The target is a bacterial DUF3307 domain-containing protein.

Target sequence: MTYLGILILYLVFRAKQMICDFVLQSTYMVTHKHKAWREGAAKALFQHCAIHAVFTLAIVLYYAPQLWWLSLFDFALHAGIDRLKGVLTQKAGWTYNDHKFWVVFGLDQEAHNLSHLLYLVLIVATIGITA

Starting binder: ESEEEEEEEEEKAFIKLFIYMQLLQIAAAFGNIKLVFKILKLMKKSFSKKFQDFLDKKLFKFINS

A model of the two together, with the target as the first chain:
Amino acid sequence: MTYLGILILYLVFRAKQMICDFVLQSTYMVTHKHKAWREGAAKALFQHCAIHAVFTLAIVLYYAPQLWWLSLFDFALHAGIDRLKGVLTQKAGWTYNDHKFWVVFGLDQEAHNLSHLLYLVLIVATIGITA
Amino acid sequence: ESEEEEEEEEEKAFIKLFIYMQLLQIAAAFGNIKLVFKILKLMKKSFSKKFQDFLDKKLFKFINS
């Protein structure tokens, strides 16, 4: 993979994050992720994280198919991060007028971007860098 | 000619949205609320009427997710 190819892959993961969270996230997913597991949280998290896992699988299959298991890892990691953020924000009662609401929102997004950076590093380590 | 201009405007809108979304995430992570609201205000001004209904719905959901 070239140095330009690495930059492109980084941007692909950032675009995947935007598409899955901003474009493909339904009202049901947003409103139920913080609830009790039987009150819709399991369904909401499964739907959202399955979408993310499918996109991660598609990227991995194109670049390094032997890393297909990253799709499953991404599912689990995304579900954990989203649940933690949702429950924390709900219990604290923070709204968009609160400073900590925005910090938690930003840290959640950066946690997902960090996970994608890990995936990028693993892909690059698998296929190698060329000049 | 008119179709090429509309396609180019849609491409620019998605690229602009991508850039605003990256800036919004960074500003929020650093806790700069003033910058967050400035970015949100600019986003609401920077897109066509057709795009505004989409943006309003998705942005509200995304922020409250």

Every structure and outcome here reflects a computed prediction of the interface, not a laboratory measurement.

The first candidate edits the starting binder, our current lead. Its Q22 hydrogen-bonds to target R14, F62 rests against target D21, F22, F105 and Q109, and S65 contacts target V30 and K85. Does Q22F/F62V/S65T make a better binder?

Result: No, it is predicted to be far worse, with no reliable bound structure. Losing both a hydrogen-bonding amide and a well-surrounded ring may explain this.

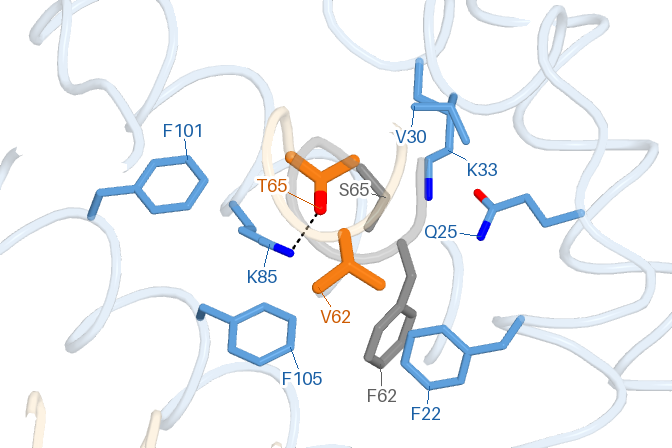
F62V and S65T near target F22, K85 and F105, with old side chains gray, new ones orange and target residues blue. Each close-up shows one of several predicted models, with close polar atoms joined by dashes; the description keeps to bonds found in a majority of the models.

Binder F18 lies against target R14, A15 and M18, G31 makes a backbone hydrogen bond to target H99, and L59 touches target F22. If F18Y/G31T/L59E were built, would it beat the current lead?

Result: Probably not; it is predicted to fall far short and cannot be placed confidently. Charge beside a hydrophobic ring and a stiffer loop are both plausible causes.

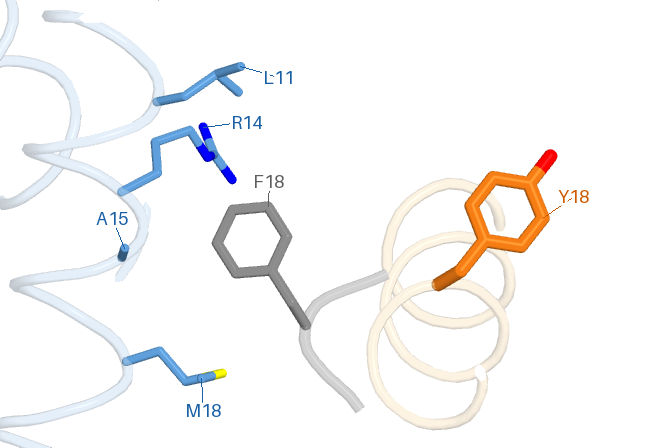
F18Y, laid onto the earlier design's pose, with target L11, R14, A15 and M18.

Binder F37 grazes target Y96 and W102, while F62 sits among target D21, F22, F105 and Q109. Can F37V/F62A out-bind the current lead?

Result: No, the prediction is far worse and the binding mode uncertain. Both poor candidates that shrink F62 suggest its ring matters, though neither isolates it.

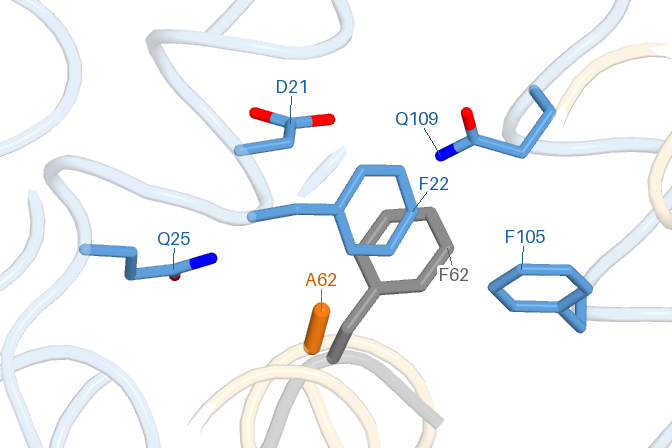
F62A with target D21, F22, F105 and Q109.

Binder L40 touches target W102, and K61 hydrogen-bonds to target T27. How would you rate L40I/K61R for binding?

Result: Beneficial, by prediction, and it becomes the current lead. I40 has no lasting target contact, but R61 keeps the T27 bond, adds one to the target's Q25 backbone and reaches S26 and V30. Binder A28 also gains a backbone bond with target V103. Arginine's broader polar tip may help.

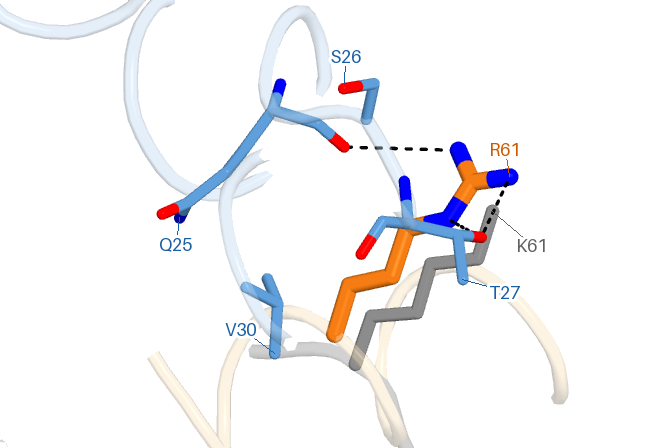
K61R with target Q25, S26, T27 and V30.

Binder L17 meets target M18 and F22, V36 meets target W102, and L59 meets target F22. Suppose we swap in L17E/V36A/L59A: is that an upgrade?

Result: No, a large predicted downgrade, without a dependable pose. One hydrophobic contact turns charged and the others shrink, probably leaving the target's nonpolar surface poorly covered.

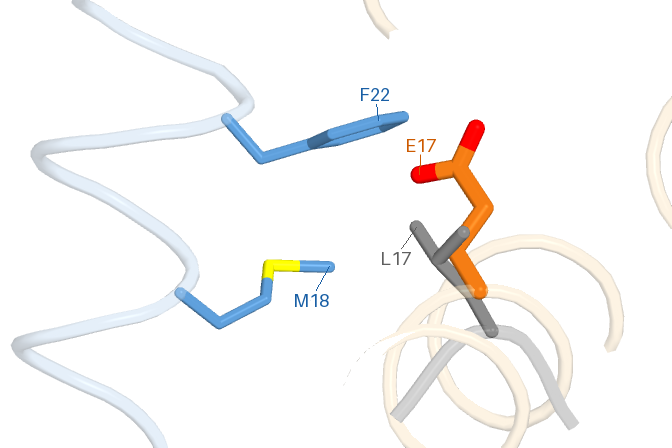
L17E with target M18 and F22.

Binder A28 nestles against target W102 and F105 and bonds to the V103 backbone. I63 contacts target Y96, F101 and W102, and N64 only brushes the target nearby. Any binding penalty from A28N/I63F/N64G?

Result: Yes, a heavy predicted penalty, and no clear placement. Larger side chains may crowd the aromatic patch, and glycine may loosen the binder's last helix.

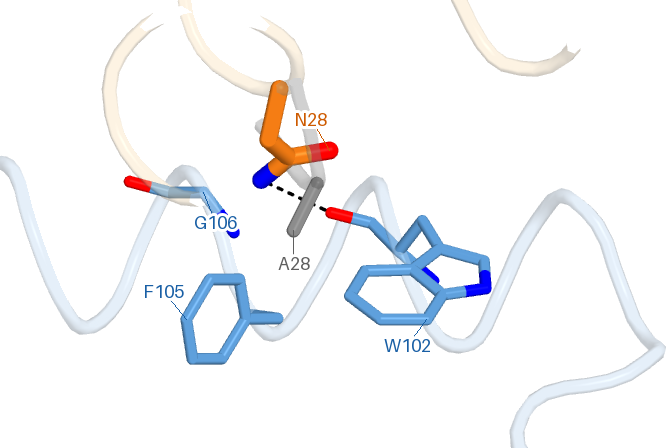
A28N with target W102, F105 and G106.

Binder I39 has no stable target contact, K58 touches target F22 and V23, bonding to the latter's backbone, and F62 lies against target D21, F22, F105 and Q109. Does I39T/K58S/F62Y improve the binder?

Result: Yes, according to the prediction, and it becomes the current lead. Y62 keeps the ring's contacts and hydrogen-bonds to target Q109, as binder Q25 now does too. S58 bonds to the target's F22 backbone, while T39 stays out of contact. Adding a hydroxyl without sacrificing the ring plausibly contributes.

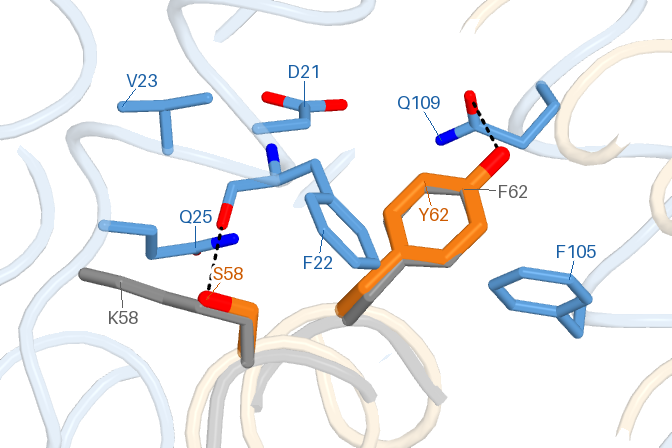
F62Y and K58S with target D21, F22, V23 and Q109.

Binder V36 rests on target W102, S58 bonds to the target's F22 backbone, and N64 now hydrogen-bonds to target Y96. Would V36I/S58Y/N64D, once built, beat the current lead?

Result: Probably not; it is predicted to lag far behind, with no trustworthy pose. Extra bulk at 36 or 58 could obstruct the fit, and aspartate cannot donate a hydrogen bond as asparagine can.

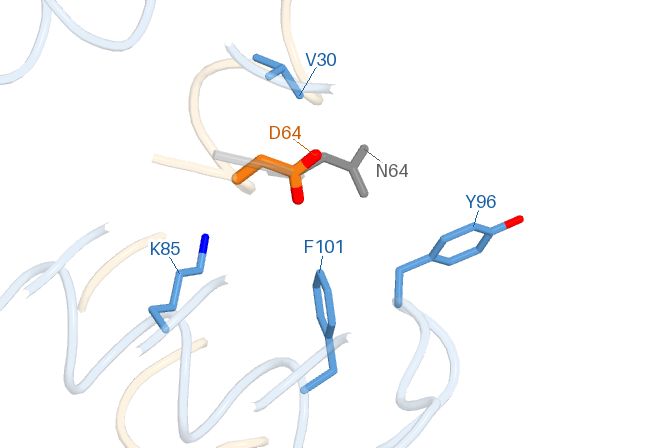
N64D with target V30, K85, Y96 and F101.

Binder M21 contacts target M18 and F22, and I33 lies along target N97, D98, H99 and W102. Can M21L/I33M out-bind the current lead?

Result: No, the prediction is roughly a tie, so the lead stands. Both new residues keep the same partners, suggesting that these sites accept similarly sized hydrophobic side chains.

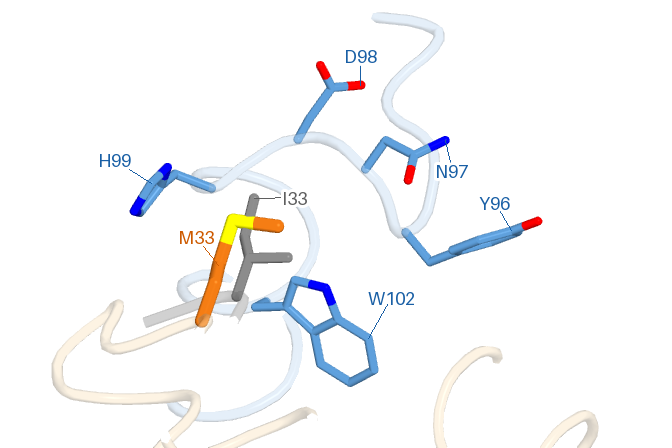
I33M with target N97, D98, H99 and W102.

Binder F30 skims target V103, and S65 makes a backbone hydrogen bond to target K85. How does F30M/S65D rate for binding?

Result: Harmful, the prediction says. M30 remains peripheral. D65 keeps the backbone bond and forms a salt bridge with target K33, but sits near the target's acidic D21, D82 and D108. Repulsion probably outweighs the new ion pair, and binder I33 also loses target W102.

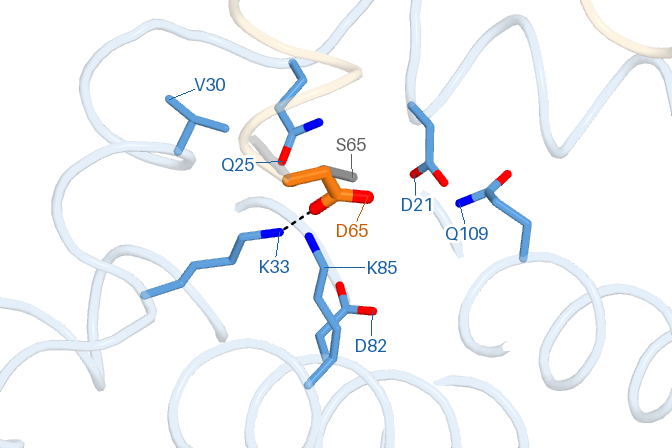
S65D with target D21, K33, D82 and K85.

Binder Q25 hydrogen-bonds to target Q109 and N113, and F54 leans on target F22. Suppose we introduce Q25N/F54Y: is that an upgrade?

Result: No, more of a wash in predicted binding. The shorter N25 touches Q109 but loses those bonds, and Y54 only grazes target F22 and V23. The contacts do not clearly explain why this costs so little.

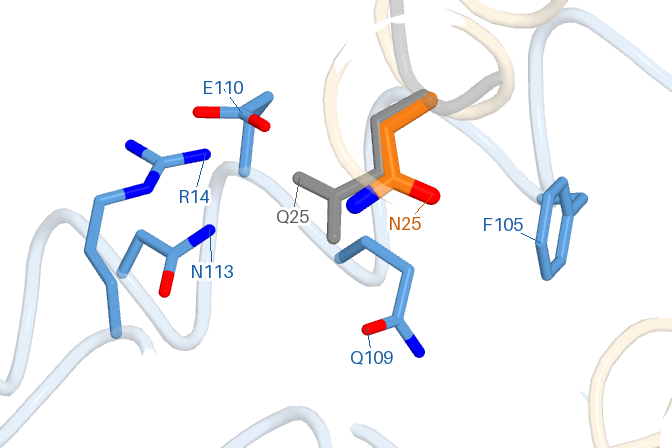
Q25N with target R14, F105, Q109 and N113.

Binder V36 contacts target W102, F37 brushes target Y96 and W102, and L59 touches target F22. Is there a binding penalty from V36T/F37L/L59E?

Result: Yes, a large one is predicted. T36 still meets W102, but L37 loses touch with the target, E59 hardly reaches F22, and binder F54 loses that ring too. Polar groups probably make poor partners for these aromatic faces.

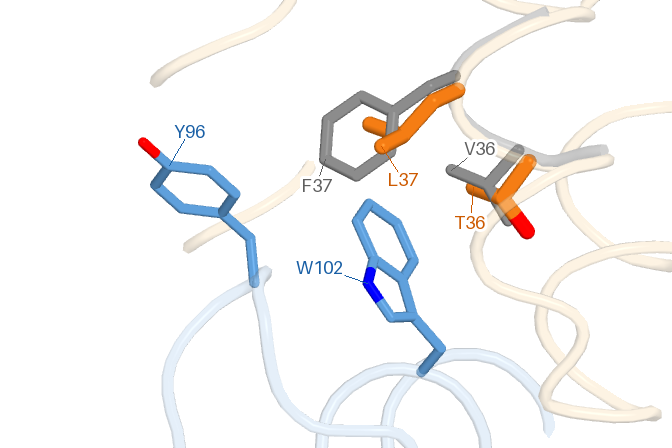
V36T and F37L with target Y96 and W102.

Binder I40 makes no consistent target contact, S58 bonds to the target's F22 backbone, F60 skims target T27, V30 and Y96, and R61 touches target S26 and V30 while bonding to T27. Does I40L/S58Q/F60Y/R61K make a better binder?

Result: No, a worse one, as modelled. Q58 bonds to the target's F22 and V23 backbones, and K61 trades the T27 bond for one to the Q25 backbone. L40 grazes target W102, Y60 loses contact, and binder I33 and F54 shed partners. Poorer packing may outweigh the new bonds.

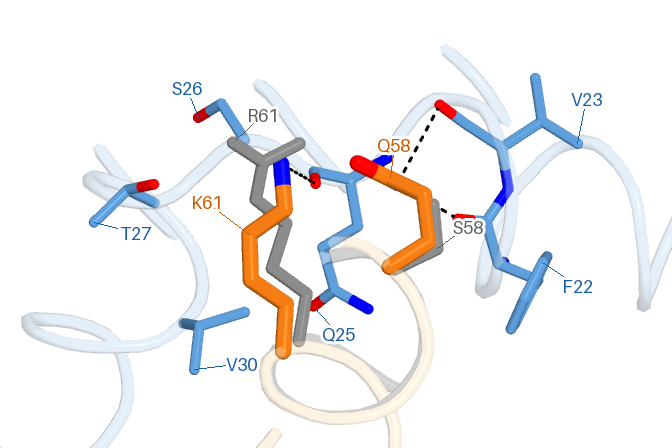
R61K and S58Q with target F22, V23, Q25 and T27.

Binder L17 and M21 both cover target M18 and F22, and R61 bonds to target T27. If L17T/M21I/R61K were built, would it beat the current lead?

Result: Probably not; they are predicted to be about even. T17 and I21 keep the same partners, while K61 bonds to the target's Q25 backbone and touches S26 and V30. Lysine seems tolerable here, so it is unlikely to explain the previous candidate's decline alone.

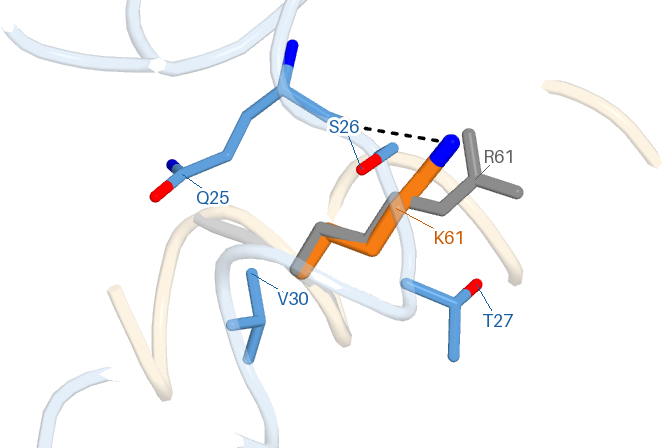
R61K with target Q25, S26, T27 and V30.

Binder F18 contacts target L11, R14, A15 and M18, A28 tucks against target W102 and F105, and L59 meets target F22. Can F18N/A28R/L59A out-bind the current lead?

Result: No, it falls far short in prediction, with no credible bound arrangement. Arginine probably cannot fit where alanine approaches so closely, and the other edits remove hydrophobic surface.

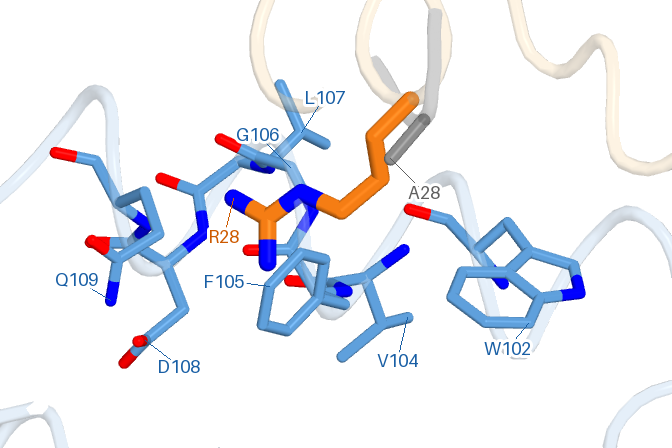
A28R, laid onto the earlier design's pose, with target W102, F105 and G106.

Binder L17 and M21 lie on target M18 and F22, Q25 bonds to target Q109 and N113, and R61 bonds to target T27. How would you rate L17A/M21L/Q25N/R61N?

Result: Beneficial, as predicted, and it becomes the current lead. A17 largely withdraws, L21 keeps both partners, and N25 touches Q109. N61 hydrogen-bonds to target Q25 and T27 and contacts V30, while binder L24 and F37 pick up target F105 and W102. Since M21L and Q25N appear in earlier ties, the compact amide at 61 is a plausible contributor, though it is not isolated.

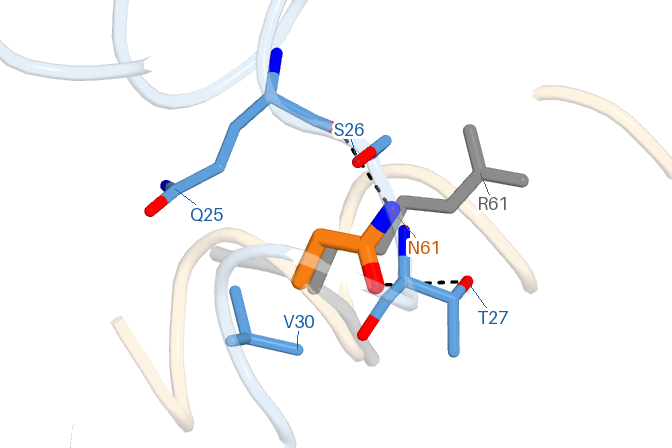
R61N with target Q25, S26, T27 and V30.

That candidate is the overall best, with a confidently modelled interface and predicted binding far better than the start. It carries L17A/M21L/Q25N/I39T/L40I/K58S/K61N/F62Y.

Final binder: ESEEEEEEEEEKAFIKAFIYLQLLNIAAAFGNIKLVFKTIKLMKKSFSKKFQDFLDKSLFNYINS

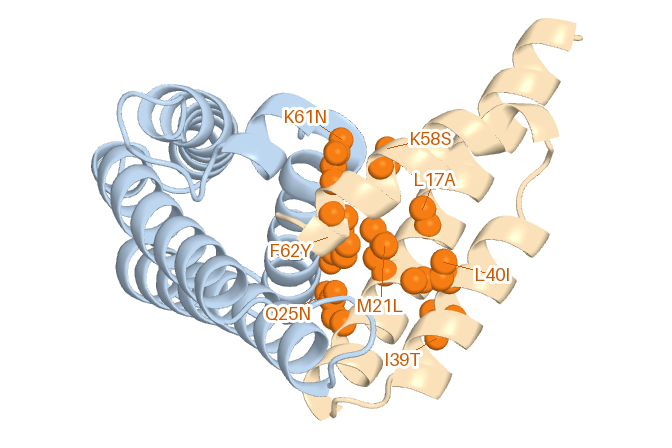
The final complex, target pale blue and binder pale orange, with side chains that differ from the start as orange spheres.

What does this target want? With edits always arriving in groups, the lessons remain inferences. The predictions favor hydrophobic cover on two patches: binder F18, L21, F54 and L59 around target M18 and F22, and binder I33, V36 and I63 around target W102. Binder 28 seems to need a small side chain, and 62 an aromatic ring, preferably tyrosine to bond with target Q109.

Around those patches, the predictions favor neutral hydrogen-bonding residues: binder Q22 at target R14, S58 at the F22 backbone, N61 at Q25 and T27, and N64 at Y96. Binder 17, 21, 25 and 33 tolerate some variation. The predictions disfavor shrinking binder 62, enlarging 28, replacing F18, V36 or L59 with the residues tried, and placing negative charge against the target's hydrophobic surface or beside its aspartates.